Changing an antibody Fv against a DUF982 domain-containing protein from Aquibium

Target sequence, whose residues are named without a prefix: MAKEFEQAVVIDGPVGQVEVATARQAYDVLSDPAWPDRGPAHEEAVETALKVLDGHRSTVDAYDTFLRAAKEAGNLVE

Starting Fv, with heavy (H:) and light (L:) chains each numbered sequentially: VH: EVQLQQSGAELVRPGASVKLSCTASGFTFTSYHMHWVKQRPEQGLEWIGRIYPKDDITRYAPKFQDKATITADTSSNTAYLQLSSLTSEDTAVYYCTRDQRRGGFRFDYWGQGTTLTVSS VL: DIQMTQTTSSLSASLGDRVTISCRASQDVYKFLNWYQQKPDGTVKLLIYYASNLQSGVPSRFSGSGSGTDYSLTISNLEQEDIATYFCQQSLQSPYTFGGGTKLEIK

Every structure and outcome here is a computed prediction, and no binding has been measured.

1. The first candidate combines L:Y50F in CDR-L2 with L:Q93V in CDR-L3. In the parent, which is the starting design, L:Tyr50 rests against Pro14, while L:Gln93 lies along Asp37 and hydrogen-bonds to the backbone of Arg38. The candidate ranks far lower and yields no reliable model of the complex. Valine cannot make glutamine's side-chain hydrogen bond, which may be the main cost, but the missing tyrosine hydroxyl could also matter. Neither change is kept.

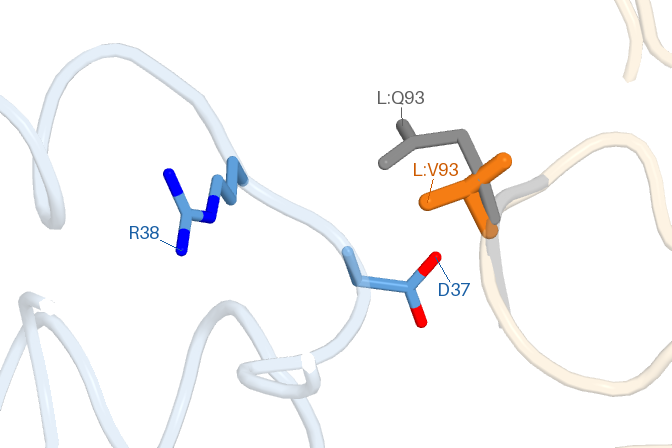
L:Q93V laid onto the parent's pose near Asp37 and Arg38, with the old side chain gray, the new one orange and target residues blue. Each close-up shows one of several predicted models, with close polar atoms joined by dashes; the text counts only contacts that most of the models share.

2. H:R101N shortens a CDR-H3 residue that touches Asp12 and Gly74 and donates a hydrogen bond to the Gly74 backbone. This single change ranks far lower, and the Fv can no longer be placed with confidence. Arginine is long enough to link these two target segments, and its charge complements Asp12. Asparagine probably lacks both the reach and the attraction, so H:Arg101 stays.

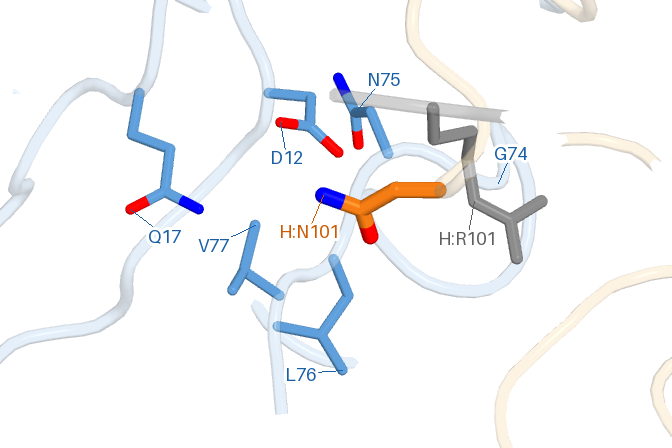
H:R101N laid onto the parent's pose, with Asp12, Gln17 and Gly74 through Val77.

3. H:G104S adds a small polar side chain to CDR-H3, where the glycine only grazes Gly13. The result ranks lower than the parent, with a binding mode too uncertain to interpret. So faint a contact does not explain the loss. Glycine allows backbone angles that other residues find costly, and the loop may depend on that freedom. The glycine is retained.

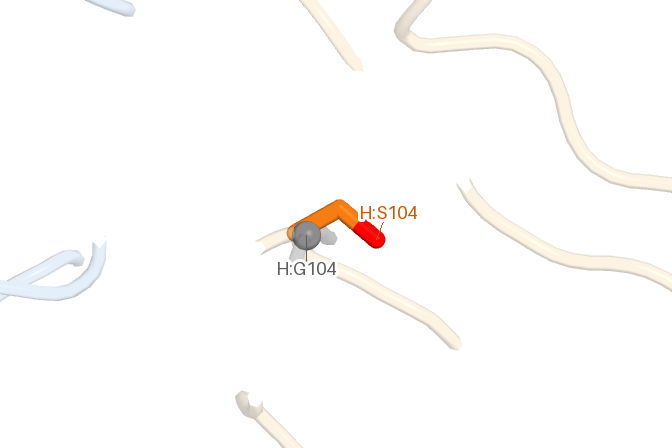
H:G104S, with no target residue near enough to be drawn.

4. Next come H:H33Q in CDR-H1 and L:Y30H in CDR-L1. The parent's H:His33 sits against Gly74, and L:Tyr30 covers Pro33 and Ala34. Together the changes rank lower, leaving the position of the Fv in doubt. Flat rings fit well against glycine and proline, and this candidate removes one ring while making another smaller and more polar. Either could be responsible, and both are dropped.

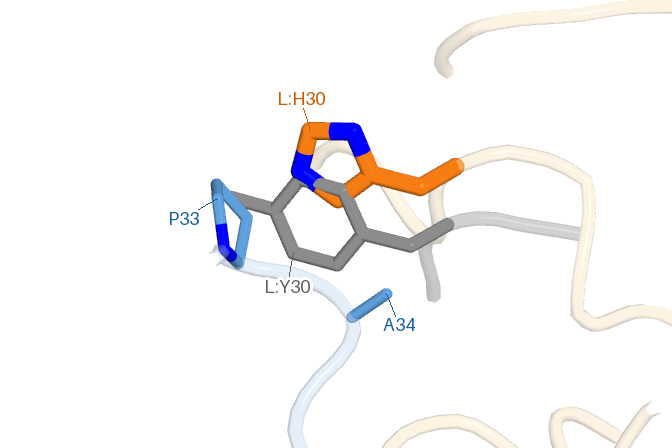
L:Y30H beside Pro33 and Ala34.

5. This candidate introduces two charges, H:G103R and L:Q93E. H:Gly103 in CDR-H3 skims Asp12, Gly13, Pro14 and Gly16, and L:Gln93 contacts Asp37 and the Arg38 backbone. It ranks far lower, without a trustworthy pose. Glutamate would put a negative charge beside Asp37 and lose the amide's ability to donate a hydrogen bond, while arginine might crowd the heavy-chain loop. Both candidates that replace L:Gln93 fall sharply, although neither tests it alone. The parent stands.

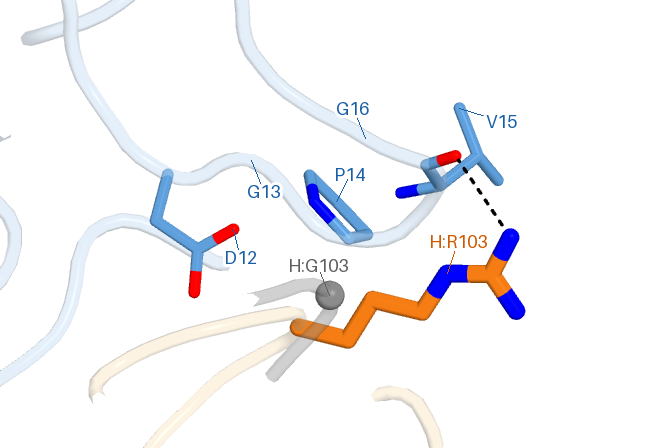
H:G103R beside the target segment from Asp12 to Gly16.

6. L:N53R and L:L92R place arginines in CDR-L2 and CDR-L3. L:Asn53 has no lasting contact with the target, whereas L:Leu92 touches Ala34 and shares a main-chain hydrogen bond with Asp37. The pair ranks higher and becomes the parent. L:Arg53 reaches the backbone of Pro14. L:Arg92 keeps the bond to Asp37 and adds hydrogen bonds to the backbones of Pro33 and Trp35, despite lying near the like charge of Arg38. In CDR-H3, H:Arg102 now meets Gln17, and H:Gly103 forms a main-chain hydrogen bond with Gly13. Exposed carbonyls in the target's loops plausibly suit long hydrogen-bond donors, though this comparison cannot divide the credit between the arginines.

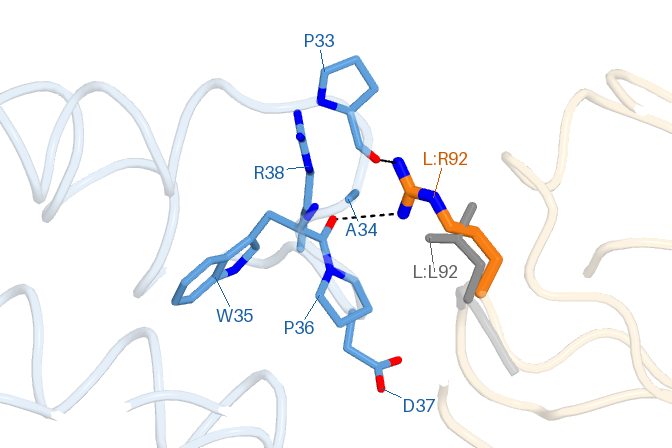
L:L92R with the target loop from Pro33 to Arg38.

7. H:G103Y and L:F32Y introduce two tyrosines. The first replaces the glycine bonded to the Gly13 backbone, and the second adds a hydroxyl to a CDR-L1 ring that rests on Ala34. A far lower rank follows, and no dependable pose emerges. Added bulk might disturb the loops, but there are no contacts to show this or to implicate one tyrosine over the other. The parent is unchanged.

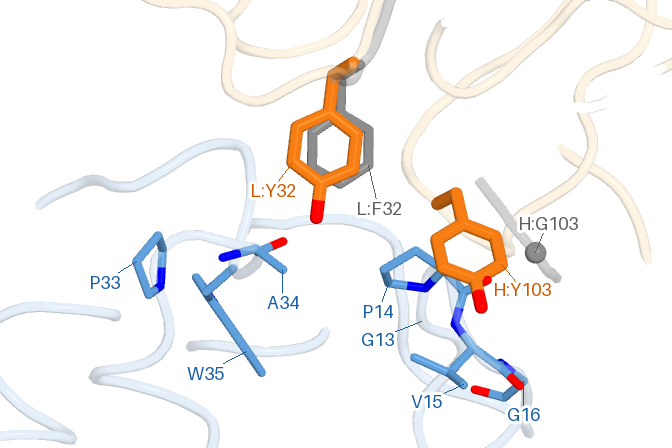
H:G103Y and L:F32Y laid onto the parent's pose, near Gly13 through Gly16 and Pro33 through Trp35.

8. H:G104L puts a branched hydrophobic side chain where glycine lightly brushes Gly13 and Pro14. The candidate ranks lower. Leucine does settle against both residues, but H:Arg101 loses its contact with Asp12 and a hydrogen bond to the Ala73 backbone, and H:Arg102 leaves Gln17. A local gain thus comes with losses along the loop. Since serine also lowers the rank, the likely requirement is glycine's small size or flexibility, and H:Gly104 remains.

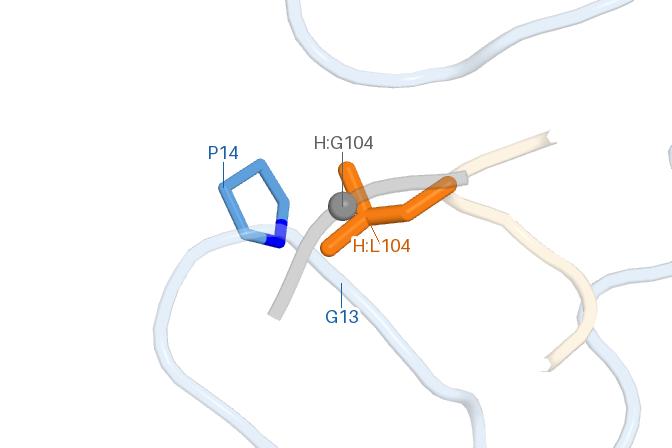
H:G104L next to Gly13 and Pro14.

9. Two CDR-H3 changes, H:D99L and H:G103Y, are made together. H:Asp99 makes no consistent target contact, and H:Gly103 holds the main-chain bond to Gly13. This combination ranks higher, and both changes carry forward. H:Tyr103 preserves that bond and lies against Val15 and Gly16. H:Arg101 gives up its contacts with Ala73 and Gly74 for a salt bridge to Asp12, contact with Asn75 and a hydrogen bond to the Leu76 backbone. H:Leu99 still has no steady partner on the target, so any contribution is presumably indirect. Removing the aspartate may reshape the loop or free its arginines from a competing negative charge.

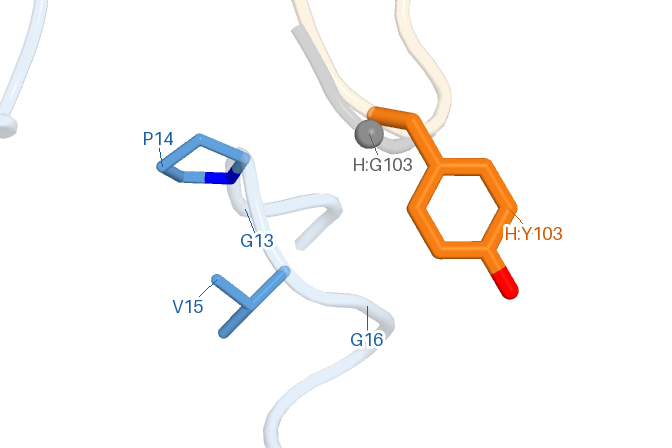
H:G103Y alongside Gly13, Pro14, Val15 and Gly16.

10. H:Y103G and L:R53N restore two starting residues while leaving H:Leu99 in place. In the parent, H:Tyr103 bonds to Gly13 and covers Val15 and Gly16, and L:Arg53 bonds to the Pro14 backbone. The double reversion ranks lower. Glycine keeps the Gly13 bond but loses the ring's contacts, and asparagine no longer holds Pro14. H:Arg101 shifts from Asn75 back to the Gly74 backbone, while H:Phe105 loses touch with Gly74. At least one of the two larger side chains appears useful, and both are retained.

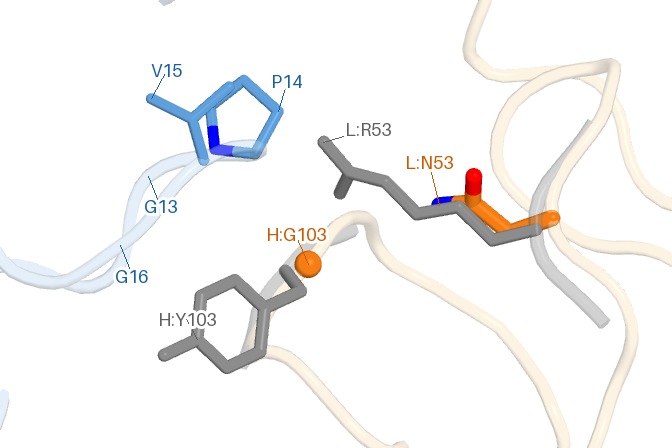
H:Y103G and L:R53N around Gly13 through Gly16.

11. H:Y52M in CDR-H2 is paired with L:Y30W in CDR-L1. H:Tyr52 makes only glancing contact with Glu78, and L:Tyr30 rests on Pro33. The candidate ranks far lower than its parent. Methionine faintly touches Lys71 and Gly74, tryptophan still meets Pro33, and H:Arg101 loses Asn75. These modest shifts do not readily explain so large a drop. One of the tyrosines may support the shape of the binding surface, and both stay.

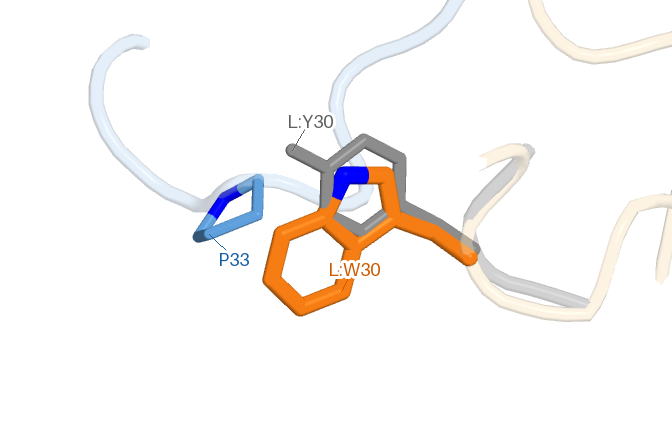
L:Y30W against Pro33.

12. L:F32Y is now made alone, adding a hydroxyl to the ring that contacts Ala34. It ranks higher, giving a new parent. L:Tyr32 keeps the Ala34 contact, hydrogen-bonds to that residue's backbone and also touches Pro36. The hydroxyl likely supplies a polar partner for the loop without sacrificing the aromatic surface. This sequence differs from candidate 7 only by H:D99L, so the same two tyrosines fare very differently depending on a residue with no steady target contact. H:Leu99 seems to provide the setting in which they can help.

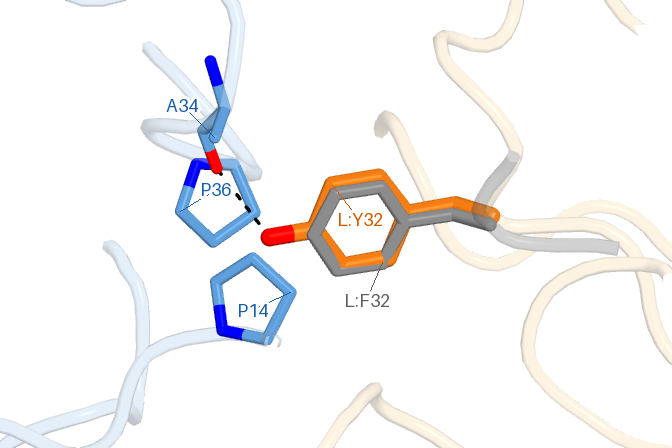
L:F32Y with Pro14, Ala34 and Pro36.

13. L:Y32H and L:R92F alter two residues facing the same target loop. L:Tyr32 bonds to Ala34 and touches Pro36, while L:Arg92 bonds to the backbones of Pro33, Trp35 and Asp37. The pair ranks far lower and is discarded. Histidine hardly reaches Ala34. Phenylalanine lies against Pro33, Ala34 and Pro36 and keeps the main-chain bond to Asp37, but cannot replace arginine's other hydrogen bonds. H:Arg102 also loses a salt bridge with Asp12. Neither the added hydrophobic contact nor relief from the charge near Arg38 appears to compensate, although the two changes cannot be weighed separately.

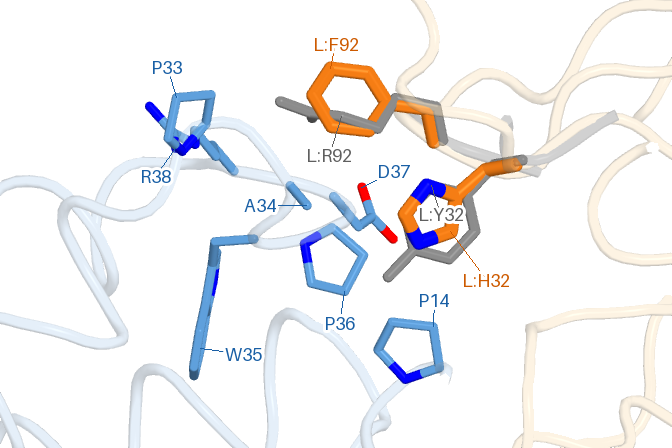
L:R92F and L:Y32H near Pro14 and the loop from Pro33 to Arg38.

14. L:R53N is tested by itself, replacing the arginine that hydrogen-bonds to the Pro14 backbone. The candidate ranks about level with the parent, which is retained. Asparagine makes no stable contact, so that bond seems dispensable here. By inference, L:Arg92 probably accounts for more of the gain in candidate 6, and removing H:Tyr103 for more of the loss in candidate 10, though those parents differ from this one.

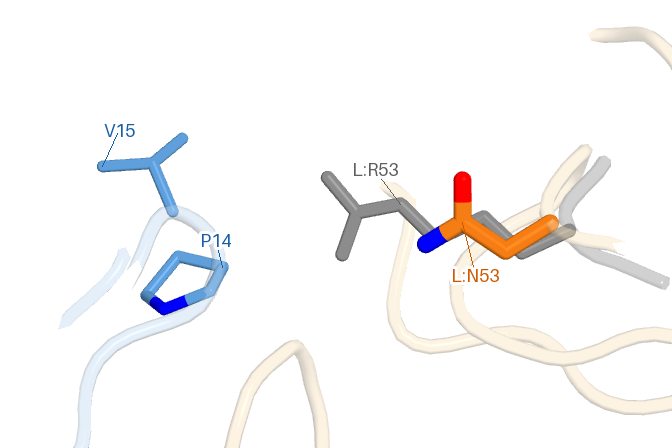
L:R53N near Pro14 and Val15.

15. L:S94Y enlarges a CDR-L3 residue that hydrogen-bonds to Asp37 through both its backbone and its side chain. This change ranks far lower, and no convincing complex is predicted. Tyrosine also carries a hydroxyl, but holds it much farther from the backbone. Its ring probably crowds the polar groups gathered around Asp37, and the serine stays.

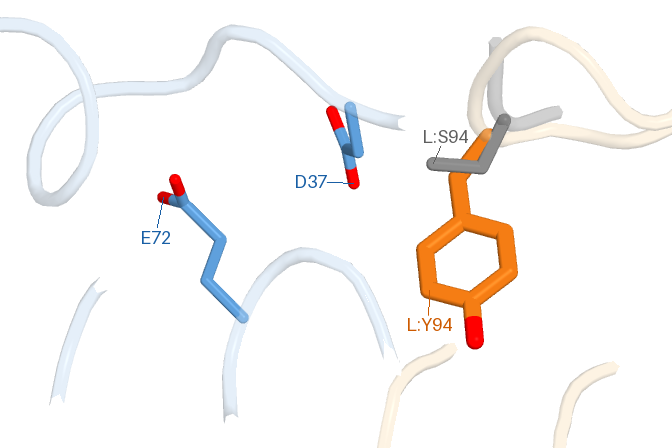
L:S94Y laid onto the parent's pose, with Asp37 and Glu72.

The best design overall is candidate 12, which carries H:D99L, H:G103Y, L:F32Y, L:N53R and L:L92R. It ranks far higher than the starting Fv and has a confidently predicted interface.

Final sequence: VH: EVQLQQSGAELVRPGASVKLSCTASGFTFTSYHMHWVKQRPEQGLEWIGRIYPKDDITRYAPKFQDKATITADTSSNTAYLQLSSLTSEDTAVYYCTRLQRRYGFRFDYWGQGTTLTVSS VL: DIQMTQTTSSLSASLGDRVTISCRASQDVYKYLNWYQQKPDGTVKLLIYYASRLQSGVPSRFSGSGSGTDYSLTISNLEQEDIATYFCQQSRQSPYTFGGGTKLEIK

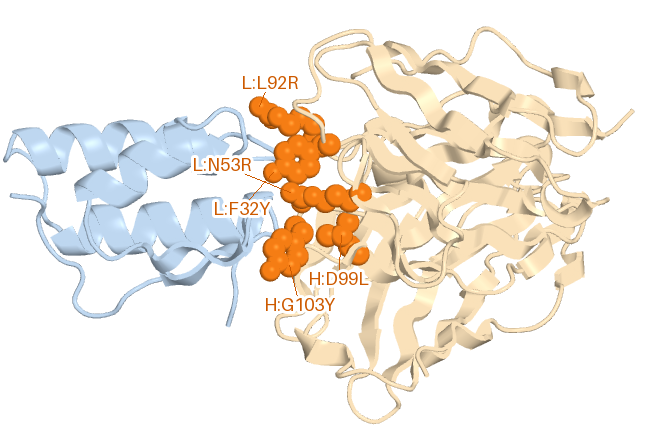
The whole final complex, with the target pale blue, the binder pale orange and side chains that differ from the start as orange spheres.

The predictions favor a binder that surrounds Asp37 with polar partners and offers hydrogen-bond donors to the target's exposed backbone. H:Arg50 and H:Arg59 form salt bridges with Asp37, and L:Gln93, L:Ser94 and L:Tyr96 hydrogen-bond to it. Of these, only L:Ser94 is tested alone, and its position appears to need a small side chain. Along Pro33 to Pro36, the preferred arrangement is a long donor at L:92 with tyrosines at L:30 and L:32.

On the heavy chain, the models favor H:Arg101 spanning Asp12 and the segment around Asn75, with H:Arg102 also pairing with Asp12. They prefer an aromatic ring at H:103 over Val15 and Gly16, accompanied by leucine at H:99 and glycine at H:104. Either arginine or asparagine serves at L:53. The changes to avoid are shortening H:Arg101, adding a side chain at H:104 and crowding L:94. On the less direct evidence of paired changes, it is also best not to replace L:Gln93 with a nonpolar or acidic residue, or to trade backbone hydrogen bonds for hydrophobic contact alone.